Designing a minibinder for a bacterial nucleotidyltransferase domain

The surface this binder covers consists of a helix bearing valine, phenylalanine, lysine and several glutamates, together with neighbouring strand and loop residues, many of them charged. It belongs to a bacterial polymerase beta nucleotidyltransferase domain-containing protein.

Target sequence: MELKYYPADKLKEEILKILNKYLDLSKYKVFFFGSRVYGNFDDRGDVDVGIEGPEIPVEIKFKIEEELENLPILYKIDFVDFNNVDEDFKKIAKKKVEYIN

The starting design is a helical minibinder of 92 residues: MTAEFKQMQRQLILDMFEIERRKRAGELTLRDFRRLLRVYEREGKRKFEEYERAVEDLGGRVSEEEREEMLREGRRIYRIFMRFVGDLMRIQ

The two are predicted to dock like this:
């Protein structure tokens, strides 16, 4: 995945730092997916971040989303718990992912 | 306009967390908890529809690109809101 205004490796590091405050990341798979990974080059789209693993309490997901929203970047991060998406969405999204952890 | 919509959807999510706190404290039955969540769900949908209409009513005051971006961002905000509704509805 490539970002025009921010190094992708630095974004990965910031995302993992936030998640690690709340989650034991050894139990989760965290990945980029969506148009930026598939080669669709509408650069106005969100950065899509997926997570799979044990059930995450809703309060914890809200705290994670708040911290991601506060990152000093131009991109909007769409944080998606893959335990809560339908199987058709999951099947399409996971055809091509870029793991972060 | 979009920032105001985002803040309103965020406030609805916070209100729903307060309802969940009350349920955990034994102050609400599961039935009443879910009924209140549906009230907030309907309000969030209504506010999203108002946002969509407000964006369309801008007409020539913004470019087509700007209007499309505003609608896309509004859909992102509403999608996030609906995911929280779904998560809270699954609470036993």
């Amino acid at each position: 995945m490539e970002l025009k205004y921010y190094p992708a490796d630095k974004l990965k590091e910031e995302i993992l730092k936030i998640l690690n405050k709340y989650l034991d990341l050894s139990k989760y798979k965290v990945f980029f997916f969506g148009s930026r990974v598939y080669g669709n080059f509408d650069d106005r789209g969100d950065v899509d971040v997926g997570i799979e693993g044990p059930e995450i309490p809703v309060e914890i997901k809200f705290k994670i989303e708040e911290e991601l929203e506060n990152l000093p970047i131009l991109y909007k991060i769409d944080f998606v718990d893959f335990n809560n998406v339908d199987e058709d969405f999951k099947k399409i999204a996971k055809k091509k992912v870029e793991y972060i952890n | 306009m979009t920032a105001e919509f985002k803040q309103m959807q965020r406030q609805l999510i916070l209100d729903m967390f307060e309802i969940e706190r009350r349920k955990r404290a034994g102050e609400l039955t599961l039935r009443d908890f879910r009924r209140l969540l549906r009230v907030y769900e309907r309000e969030g949908k209504r506010k999203f529809e108002e946002y969509e209409r407000a964006v369309e009513d801008l007409g020539g005051r913004v470019s087509e690109e700007e209007r499309e971006e505003m609608l896309r961002e509004g859909r992102r905000i509403y999608r996030i809101f609906m995911r929280f509704v779904g998560d809270l509805m699954r609470i036993q």

All structures and binding outcomes here come from computational prediction, not from measurement. Each round makes one swap in the baseline, the best design so far.

Problem: If F84Y is made, would you expect a stronger or weaker binder?

Solution: Weaker, by prediction. Phe84, on the binder's third helix, nestles against target Val58, Lys61, Phe62 and Glu65. Tyrosine adds a hydroxyl that may be costly to bury, though the variant has no reliable pose to confirm this.

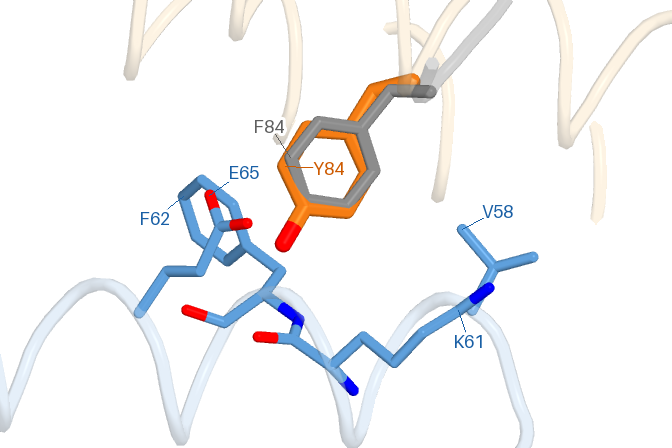
F84Y is shown with the old side chain in gray, the new in orange, and target Val58, Lys61, Phe62 and Glu65 in blue. Only one of the repeated predictions is pictured each time, with dashes for its possible hydrogen bonds; the text goes by what most predictions agree on, which may be fewer bonds.

Problem: R10I: keep or toss, binding-wise?

Solution: Toss; predicted binding worsens. Arg10, on the binder's first helix, forms a salt bridge with target Glu66. Isoleucine is short and uncharged, so losing that pairing is the likely cost.

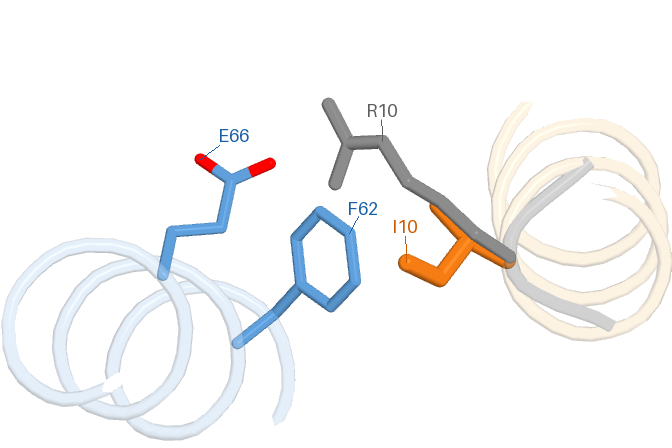
R10I is overlaid on the earlier pose, near target Phe62 and Glu66.

Problem: Give me a call on R83L: keep, cut, or indifferent?

Solution: Cut; modelled binding weakens. Binder Arg83, on the third helix, pairs with target Asp78 and hydrogen-bonds to the backbone of target Phe79. Leucine's side chain can offer this strand neither interaction.

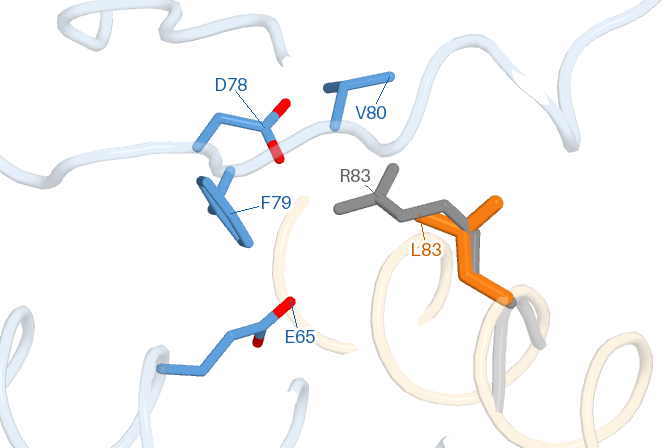
R83L is overlaid on the earlier pose, near target Glu65, Asp78, Phe79 and Val80.

Problem: With E69D, would you call the binder stronger or weaker?

Solution: Stronger, as computed, and this becomes the baseline. Binder Glu69, on the third helix, has no lasting partner, whereas the shorter Asp69 forms a salt bridge with Arg44 in a target loop. The same charge is apparently better placed. Elsewhere, binder Leu88 leaves target Val58, and binder Arg90 loses its hydrogen bond to target Asn84 while moving away from target Lys61. Binder Glu73 and Arg76 also draw near like charges.

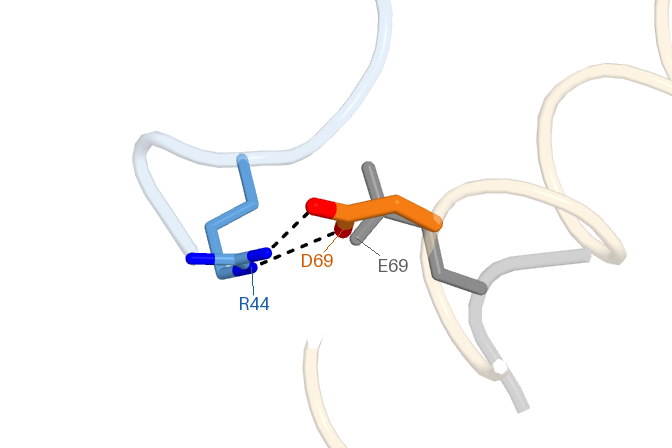
E69D is shown beside target Arg44.

Problem: F84I: keep or toss?

Solution: Toss; predicted binding falls sharply. Isoleucine branches close to the backbone and probably cannot reproduce the broad contact of the binder's flat ring with the target helix around Phe62.

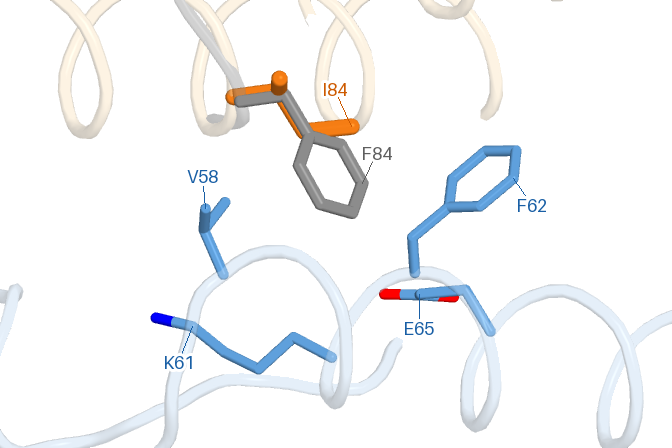
F84I is overlaid on the earlier pose, near target Val58, Lys61, Phe62 and Glu65.

Problem: What is your call on E73Q: keep, cut, or indifferent?

Solution: Cut; computed binding worsens. Binder Glu73, on the third helix, lies near the acidic target residues Asp46 and Glu69, so neutralizing it looks attractive. However, it also rests against target Lys76, and that attraction may outweigh the repulsion.

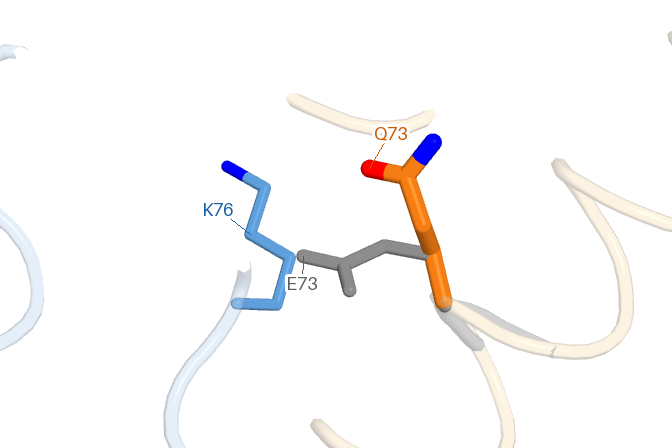
E73Q is overlaid on the earlier pose, near target Lys76.

Problem: Would F84L give a stronger or weaker binder?

Solution: Much weaker, in the prediction. Leucine keeps binder position 84 hydrophobic, yet the variant finds no dependable placement. The site between target Val58 and Glu65 seems to select for shape as well as oiliness.

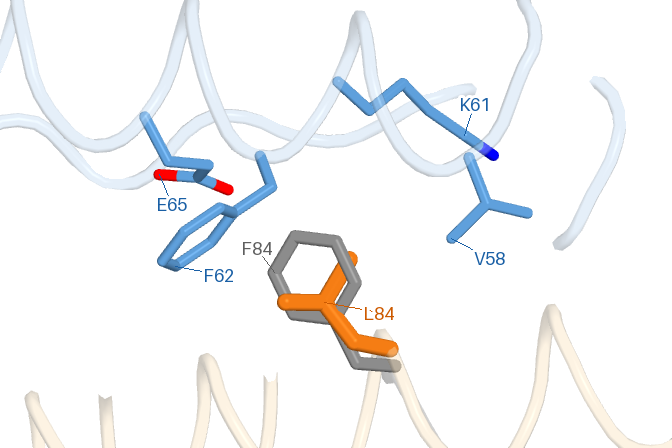
F84L is shown with target Val58, Lys61, Phe62 and Glu65.

Problem: E73R: keep or toss, binding-wise?

Solution: Toss; modelled binding is far worse. Arginine could in principle pair with the nearby target acids, but it puts a positive charge where binder Glu73 touches target Lys76. Reversing the charge hurts more than removing it, which suggests the acid is useful.

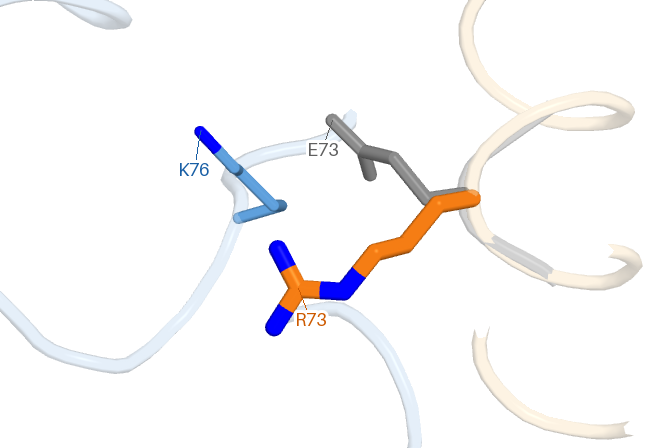
E73R is shown beside target Lys76.

Problem: Give me a call on D87N: keep, cut, or indifferent?

Solution: Cut; expected binding drops steeply. Binder Asp87, late in the third helix, touches target Val58, pairs with target Lys61 and hydrogen-bonds to target Asn84. Asparagine has a similar size and can still hydrogen-bond, which points to the charge as the important feature.

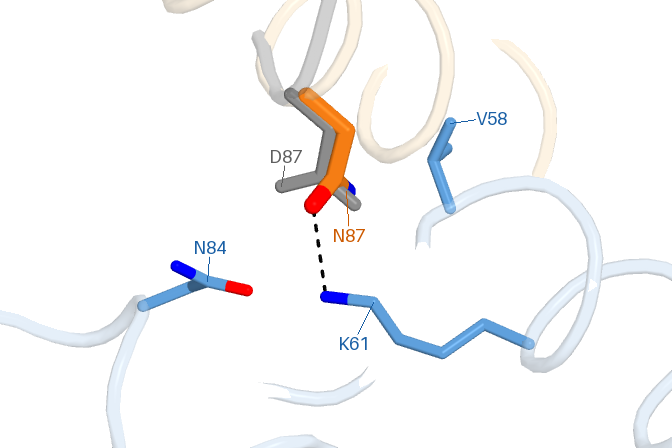
D87N is shown with target Val58, Lys61 and Asn84.

Problem: If F84W is made, is the binder stronger or weaker?

Solution: Far weaker, as modelled. Tryptophan is aromatic, but its double ring may be too bulky for the space binder Phe84 fills against the target helix. Alongside tyrosine, isoleucine and leucine, it suggests a close fit to phenylalanine.

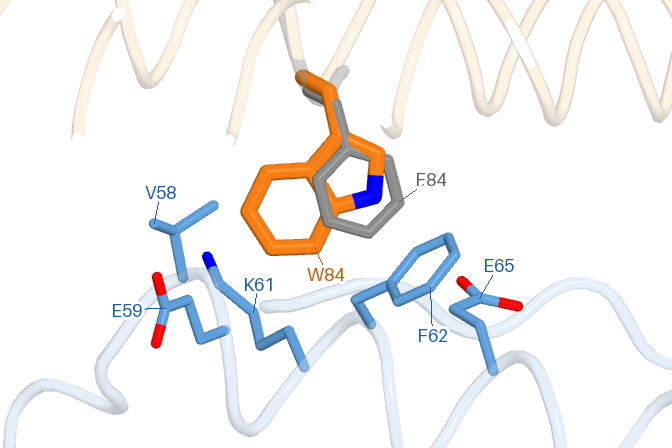
F84W is overlaid on the earlier pose, near target Val58, Glu59, Lys61, Phe62 and Glu65.

Problem: R83Y: keep or toss?

Solution: Toss; predicted binding suffers badly. In this baseline, binder Arg83 still pairs with target Asp78. Tyrosine can donate a hydrogen bond, but its rigid, neutral ring is presumably a poor substitute for a flexible, charged arm.

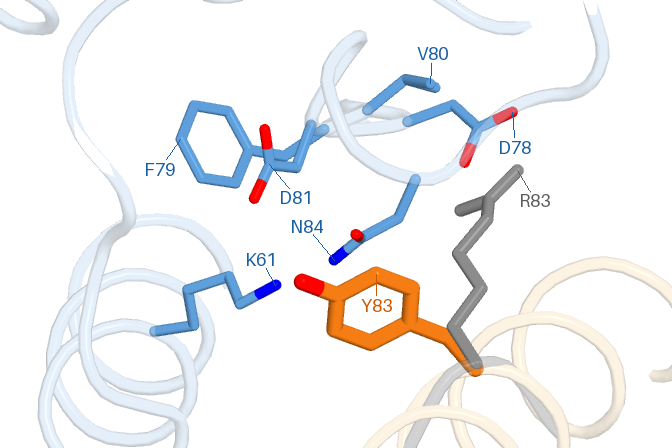
R83Y is overlaid on the earlier pose, near target Lys61, Asp78, Phe79, Val80, Asp81 and Asn84.

Problem: Your call on R83H: keep, cut, or indifferent?

Solution: Cut; computed binding declines. Histidine is shorter than arginine and mostly neutral. Like leucine and tyrosine, it probably fails to sustain the salt bridge to target Asp78.

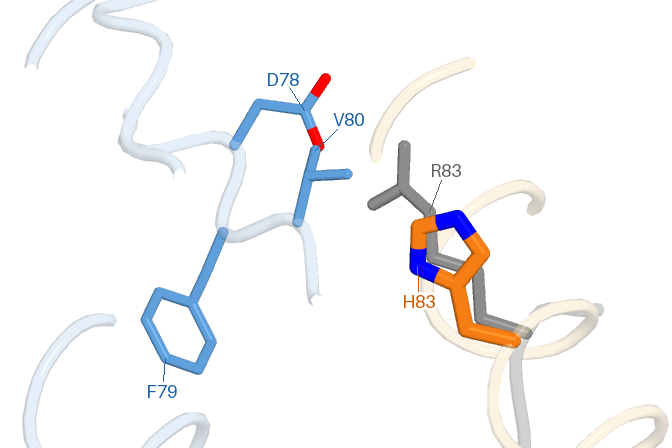
R83H is shown with target Asp78, Phe79 and Val80.

Problem: Would you call the F17H variant stronger or weaker?

Solution: Much weaker, by prediction. Phe17, on the binder's first helix, lies across target Val58, Glu59 and Phe62. A smaller, more polar ring likely covers this largely hydrophobic patch less well.

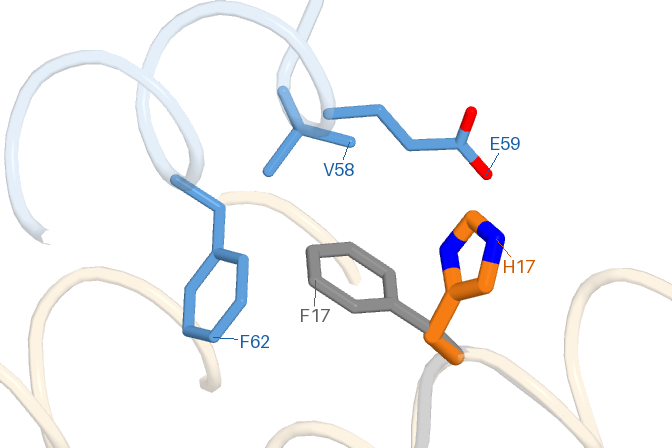
F17H is overlaid on the earlier pose, near target Val58, Glu59 and Phe62.

Problem: I80R: keep or toss, binding-wise?

Solution: Keep; predicted binding improves, and the swap joins E69D in the baseline. Binder Ile80, on the third helix, only grazes target Glu65. Arginine lies against that residue and forms salt bridges with it and target Glu66. Its reach and charge appear well suited to this acidic stretch.

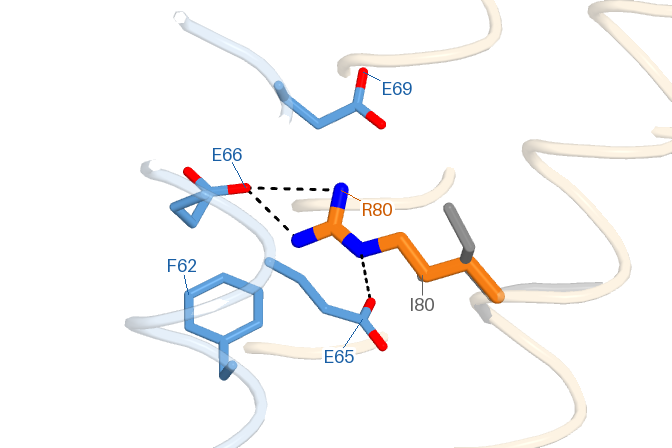
I80R is shown with target Phe62, Glu65, Glu66 and Glu69.

Problem: Give me a call on E20L: keep, cut, or indifferent?

Solution: Keep; modelled binding improves, so the baseline takes it on. Binder Glu20, on the first helix, sits close to the like charge of target Glu59. Leucine merely brushes target Val58 and Glu59, so relief of repulsion is a likelier explanation than new packing. Binder Arg24 now pairs with target Glu59 and binder Leu88 returns to target Val58, while binder Arg10 loses contact with target Phe62.

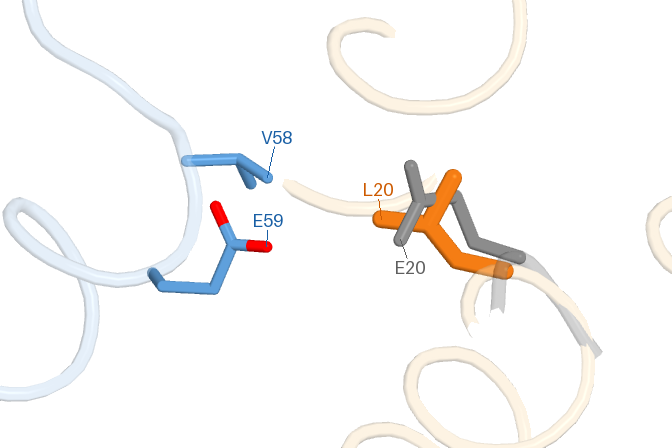
E20L is shown with target Val58 and Glu59.

Problem: If L88F is made, would you expect a stronger or weaker binder?

Solution: Stronger, as computed, and the swap is carried forward. At this position near the end of the binder's third helix, both side chains contact target Val58. The larger ring may cover it more fully, and binder Asp87 now also presses against target Lys61, but the contacts alone do not settle the cause.

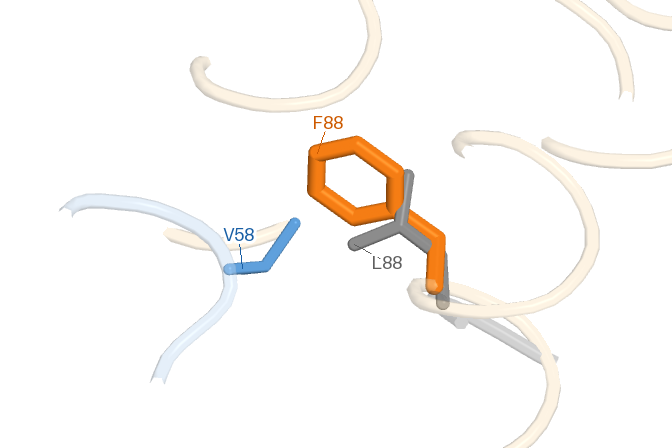
L88F is shown beside target Val58.

The best design of the series carries E20L+E69D+I80R+L88F. It ranks far above the start in predicted binding, and its interface is modelled with confidence.

Final sequence: MTAEFKQMQRQLILDMFEILRRKRAGELTLRDFRRLLRVYEREGKRKFEEYERAVEDLGGRVSEEEREDMLREGRRIYRRFMRFVGDFMRIQ

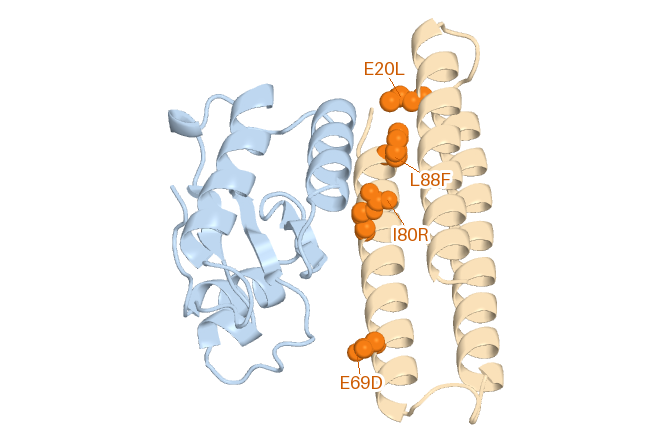
The whole final complex is shown with the target in pale blue, the binder in pale orange and the side chains of E20L+E69D+I80R+L88F as orange spheres.

Against this target, the predictions favor a hydrophobic centre over target Val58 and Phe62, supplied by binder Ile13, Leu14, Phe17, Phe84 and Phe88. Binder position 84 prefers phenylalanine to every alternative tried, position 17 prefers it to histidine, and position 88 prefers it to leucine.

Around that centre, they favor matched charges. Binder arginines at 10, 80 and 83 meet the target's acids, notably Glu66 and Asp78, while binder Asp69, Glu73 and Asp87 face target Arg44, Lys76 and Lys61, respectively. They disfavor replacing binder Arg10 or Arg83 with neutral residues, removing the acid at binder position 73 or 87, and leaving a glutamate at binder position 20, where leucine fares better beside target Glu59.